Biochemist: The target is 3,4-dihydroxy-2-butanone-4-phosphate synthase from Gordonia: MNASATTITAQSAERENDADRAGDPTASAHADSATISEAFLSGRPVIVTGHGNAGLEAQMCFAGESFGADAAAFLVRHTSGFVLATVPKNVMTSAGLMLMTPGFDRDSGRFCVAVDASSGITTGISGADRAHTIGLLADPGARAEHFVRPGHVVPIAVGGAFSAVRWSIYDSIWAMSSSAGLSGVVATASVVNGVEELDAEFLSAFARRLGIQVVDVSGLGRDHHNFVPASAAQDS

The starting design is a 78-residue minibinder: SELEASSKHQVLKDNDGNDLNVFSISTLFEDDDGEPFIQLTIAIFRNNRMVMVVVYGLAPEDAPLIDKIVDEEIDKVR

Where do they meet?

Structural biologist: The binder's sheet covers a hydrophobic target patch around Phe82, Met100, Phe111 and Val154, while its fourth strand pairs with the target's N-terminal strand. All structures and outcomes here are computed predictions, with no measurement behind them.

Biochemist: Each round alters the parent, the best binder so far. What does the replacement V53L do?

Structural biologist: Binder Val53, on strand four, touches target Thr7. Leucine is predicted to diminish binding. It still meets Thr7, so the contacts don't explain the decline.

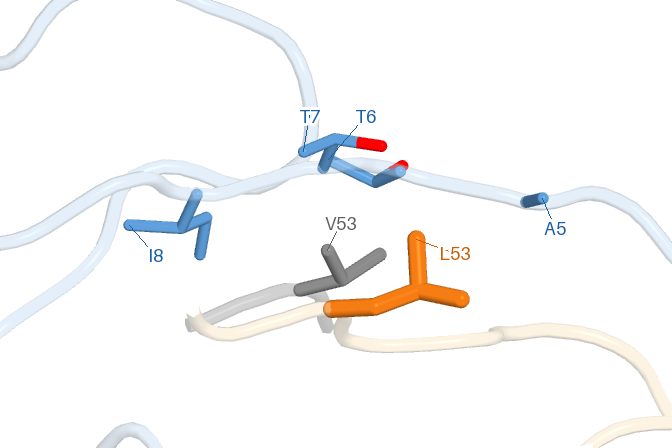
V53L beside target Thr7, with the old side chain gray, the new one orange and target residues blue. Throughout, dashed lines are the polar contacts of just the one model drawn; the discussion ignores those that don't recur across predictions.

Biochemist: What about N21D?

Structural biologist: Asn21, on the binder's second strand, rests against target Met100. The variant is far less likely to bind, by the model, and has no reliable placement. A carboxylate may be costly beside that nonpolar side chain.

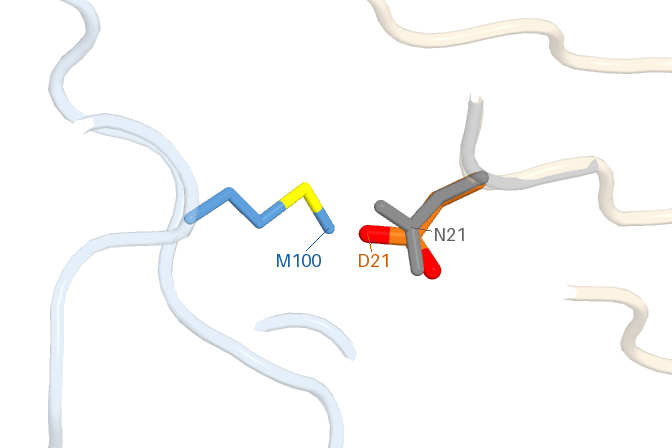
N21D near target Met100, with the variant laid onto the parent's pose.

Biochemist: And F45Y?

Structural biologist: Binder Phe45, on strand three, sits among target Phe82, Met100, Phe111 and Val154. Tyrosine is predicted to diminish binding. It keeps Phe82 and Phe111 but loses Met100 and Val154, perhaps because its hydroxyl suits this greasy pocket poorly.

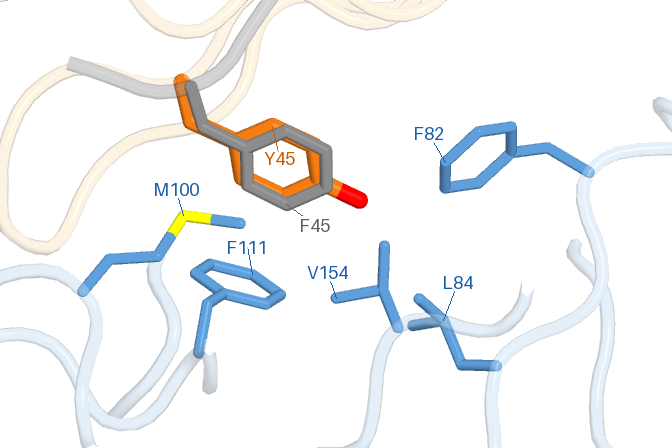
F45Y among target Phe82, Met100, Phe111 and Val154.

Biochemist: How does F23H fare?

Structural biologist: From strand two, binder Phe23 contacts target Phe82, Ala114 and Val154. Histidine leaves the design much less likely to bind, by the model. No dependable complex emerges; the smaller, polar ring probably matches these hydrophobic neighbors badly.

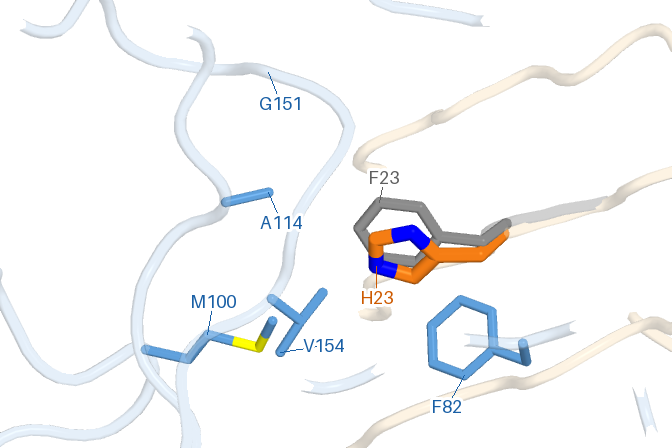
F23H laid onto the parent's pose, near target Phe82, Ala114 and Val154.

Biochemist: What happens with F45N?

Structural biologist: This replaces the binder ring lying between target Phe82, Met100, Phe111 and Val154. It is predicted to diminish binding sharply. The binder's position becomes uncertain, plausibly because a short amide cannot fill that hydrophobic space.

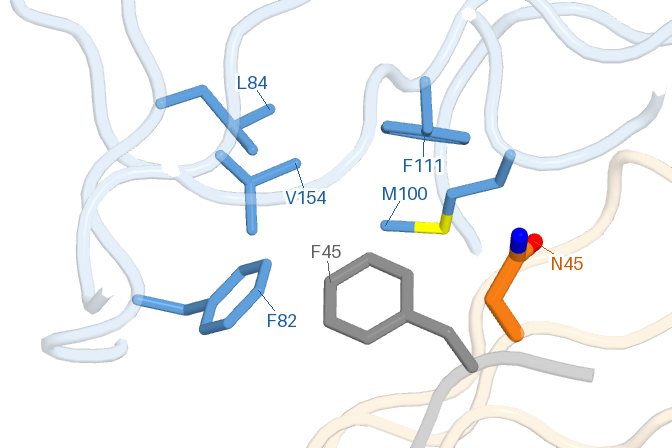
F45N with target Phe82, Met100, Phe111 and Val154.

Biochemist: Suppose N47G, M52L and V53A come together?

Structural biologist: Binder Asn47, in a loop, hydrogen-bonds through its backbone to target Thr101. On strand four, Met52 touches target Ile8, Ser80 and Phe82, and Val53 meets target Thr7. The combination is predicted to boost binding and becomes the parent. In a shifted pose, Leu52 retains Ile8 and Phe82, Gly47 and Ala53 only graze the target, and binder Met50 gains target Leu84. The sheet may seat better, though no single replacement can take the credit.

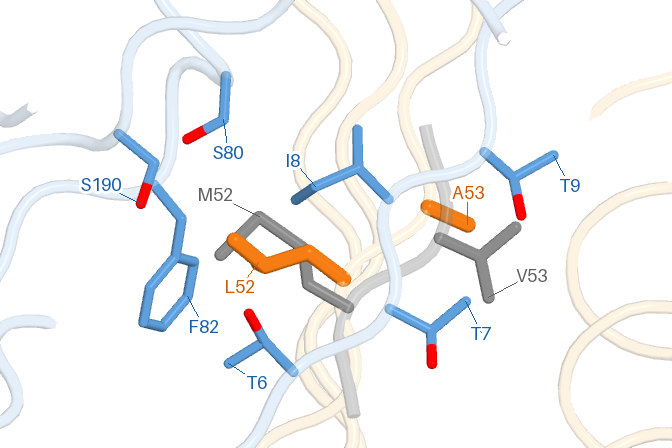
M52L and V53A near target Thr7, Ile8 and Phe82.

Biochemist: How about F23I, D31Y and V54W?

Structural biologist: Binder Phe23 now touches target Met100 as well as Phe82, Ala114 and Val154. Asp31, on the same strand, brushes target Arg77, and Val54, on strand four, meets target Ser80. By the model, this variant is far less likely to bind. Ile23 keeps only Phe82, Tyr31 has no stable partner, and Trp54 reaches target Gln11 and Val192. Reduced coverage of the patch may contribute, but the effects aren't separable.

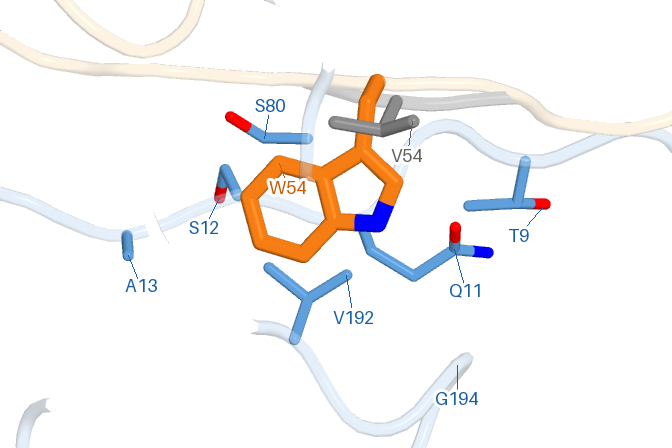
V54W with target Gln11, Ser80 and Val192.

Biochemist: And F45L, G47E and A53G?

Structural biologist: Binder Phe45 occupies its hydrophobic pocket, Gly47 skims target Thr101 and Gly109, and Ala53 skims target Thr7 and Thr9. Together the replacements are predicted to diminish binding greatly. The binder adopts a different pose, with Leu45 reaching only target Phe82 and Phe111, and Glu47 and Gly53 making marginal contact. A less filled pocket and a floppier strand could both matter.

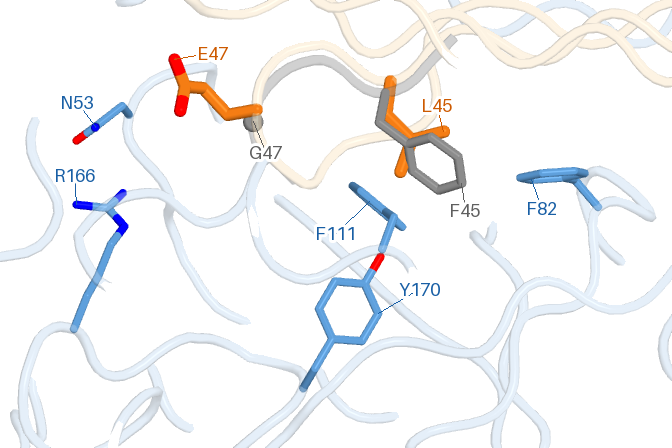
F45L and G47E with target Asn53, Phe82, Phe111 and Arg166, the parent laid onto the new pose.

Biochemist: What comes of A5V, Q39E and V51S?

Structural biologist: Binder Ala5, on strand one, lightly touches target Ile125 and Ser126, as Val51 on strand four does target Thr7. Gln39, on strand three, hydrogen-bonds to the backbone of target Val76. The design is much less likely to bind, by the model, and lacks a trustworthy pose. Glutamate cannot donate a hydrogen bond to a backbone carbonyl, which is one possible cause.

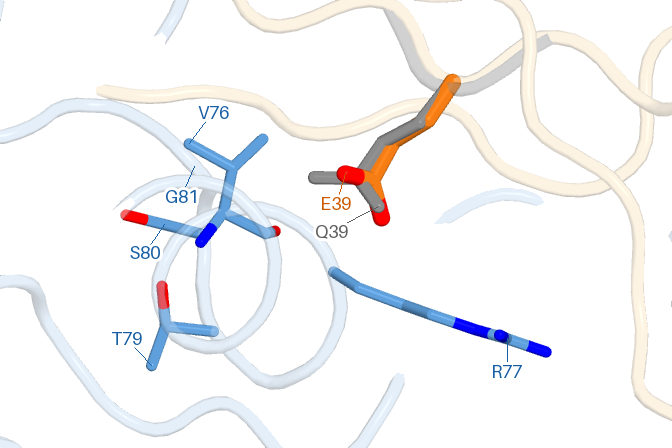
Q39E laid onto the parent's pose, near target Val76, Arg77 and Thr79.

Biochemist: What of I25L, D33E and M50K?

Structural biologist: Binder Ile25, on strand two, contacts target Phe82, while loop residue Asp33 has no steady partner. Met50, on strand four, lies against target Phe82, Leu84 and Phe111. This set is predicted to diminish binding severely, leaving no convincing arrangement. Burying lysine's charge is a likely problem, though the round doesn't isolate it.

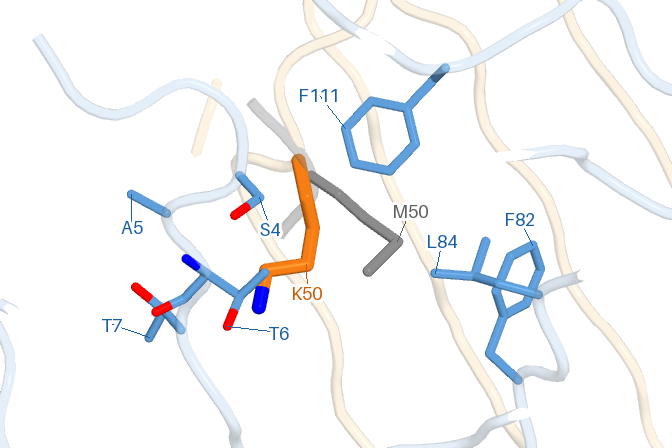
M50K laid onto the parent's pose, near target Phe82, Leu84 and Phe111.

Biochemist: And F37Y?

Structural biologist: Binder Phe37, on strand three, just reaches target Arg77. The variant is about as likely to bind, by the model, so the parent stays. Tyrosine's contact is similarly faint, suggesting its hydroxyl has little to do.

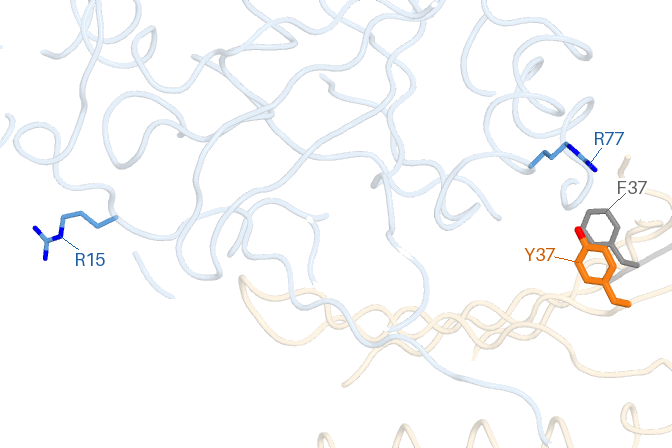
F37Y with target Arg15 and Arg77.

Biochemist: What does N21H do?

Structural biologist: In this parent, binder Asn21 has no consistent target contact. Histidine is predicted to boost binding and is carried forward. Its ring leans on target Met100, probably offering more surface than asparagine without aspartate's negative charge.

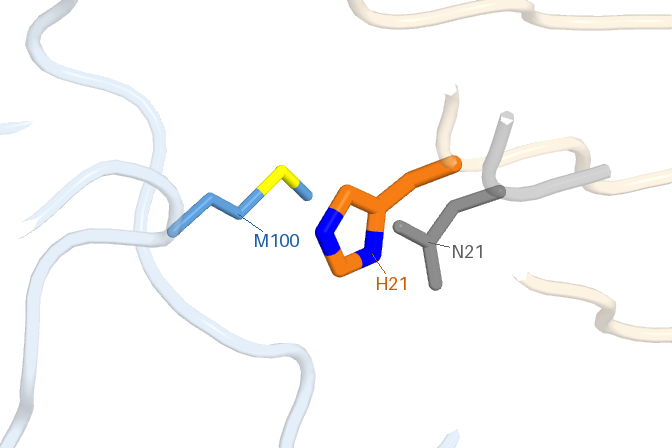
N21H beside target Met100.

Biochemist: How does F23T compare with that parent?

Structural biologist: Binder Phe23 spans target Phe82, Met100, Ala114 and Val154. With threonine, the design is far less likely to bind, by the model, and its placement is unresolved. Threonine is presumably too small and polar to cover that surface.

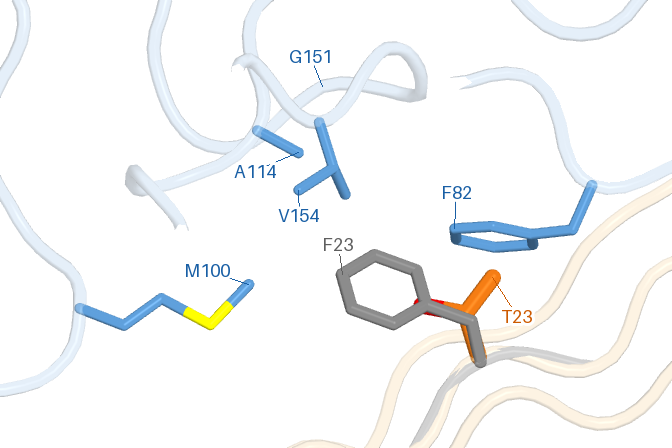
F23T laid onto the parent's pose, among target Phe82, Met100, Ala114 and Val154.

Biochemist: What about G57I?

Structural biologist: Binder Gly57, in the loop after strand four, grazes target Asn2. Isoleucine is predicted to diminish binding greatly. It brushes target Ser4 in a shifted pose. Despite new contacts elsewhere, binder His21 and Phe23 lose target Met100, and binder Ser7 loses target Ile125. The loop may need glycine's backbone freedom.

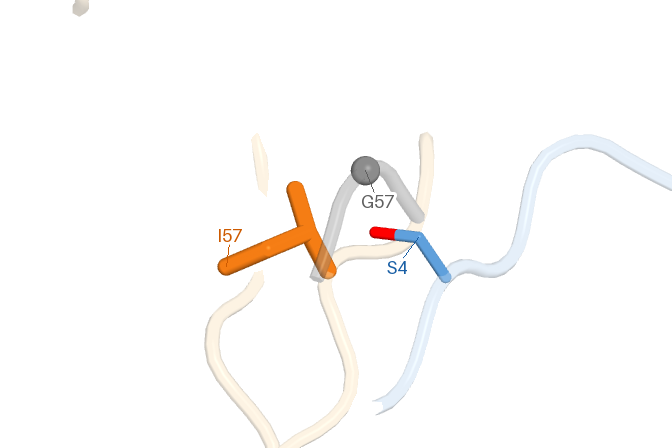
G57I near target Ser4, with the parent laid onto the new pose.

Biochemist: And F23M, A53Q and L65V?

Structural biologist: Binder Phe23 covers the hydrophobic patch, Ala53 skims target Thr6 and Thr7, and Leu65, in the helix, touches target Met1. By the model, the result is much less likely to bind. The pose shifts: Met23 contacts target Phe82, Phe111 and Val154, Gln53 hydrogen-bonds to target Ser80, and Val65 has no lasting contact. Binder Leu52 also loses Phe82. Disturbed hydrophobic packing may be responsible, but no one replacement can be blamed.

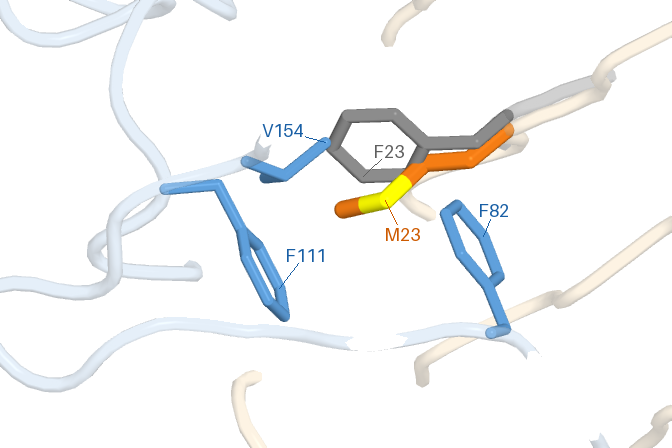
F23M with target Phe82, Phe111 and Val154, the parent laid onto the new pose.

Biochemist: What happens with Q39K?

Structural biologist: Binder Gln39 hydrogen-bonds to target Val76's backbone. Lysine is predicted to boost binding and is kept. It bonds to the backbone of target Val76, Arg77 and Thr79, while binder Leu3 gains target Gly127. A target helix ends near the lysine, and its exposed carbonyls probably welcome a positively charged donor.

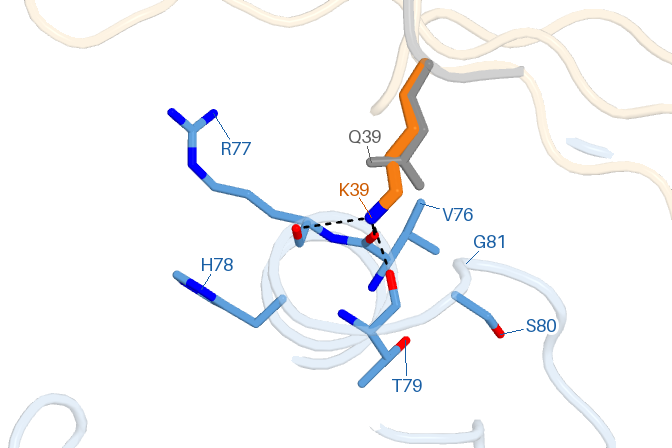
Q39K beside target Val76, Arg77 and Thr79.

Biochemist: Which design is best overall?

Structural biologist: The one carrying N21H, Q39K, N47G, M52L and V53A. It is far more likely to bind than the starting design, by the model, and its interface is predicted with confidence.

Its sequence is: SELEASSKHQVLKDNDGNDLHVFSISTLFEDDDGEPFIKLTIAIFRGNRMVLAVVYGLAPEDAPLIDKIVDEEIDKVR

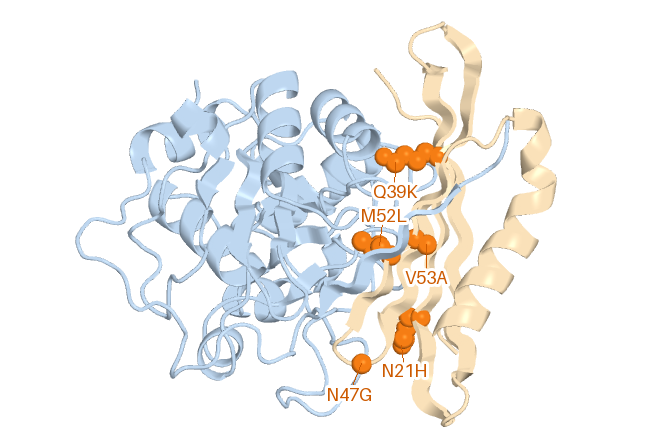
The final complex, with the target pale blue, the binder pale orange and side chains that differ from the start as orange spheres.

Biochemist: So what does this target want from a binder?

Structural biologist: The predictions favor a strand paired with the target's N-terminal backbone, plus a hydrophobic face around target Phe82. On the binder, Phe23 and Phe45 carry that face, supported by Ile25, Met50 and Leu52. At its edges, they favor His21 against target Met100 and Lys39 donating hydrogen bonds at the helix end. Gly57 is worth keeping, while Gly47, Leu52 and Ala53 are supported only as a group.

They disfavor smaller or more polar substitutes for either phenylalanine, even tyrosine at binder position 45, along with aspartate at 21, leucine at 53 and isoleucine at 57. Glutamate at 39 and lysine at 50 also look risky, although each appears only alongside other replacements.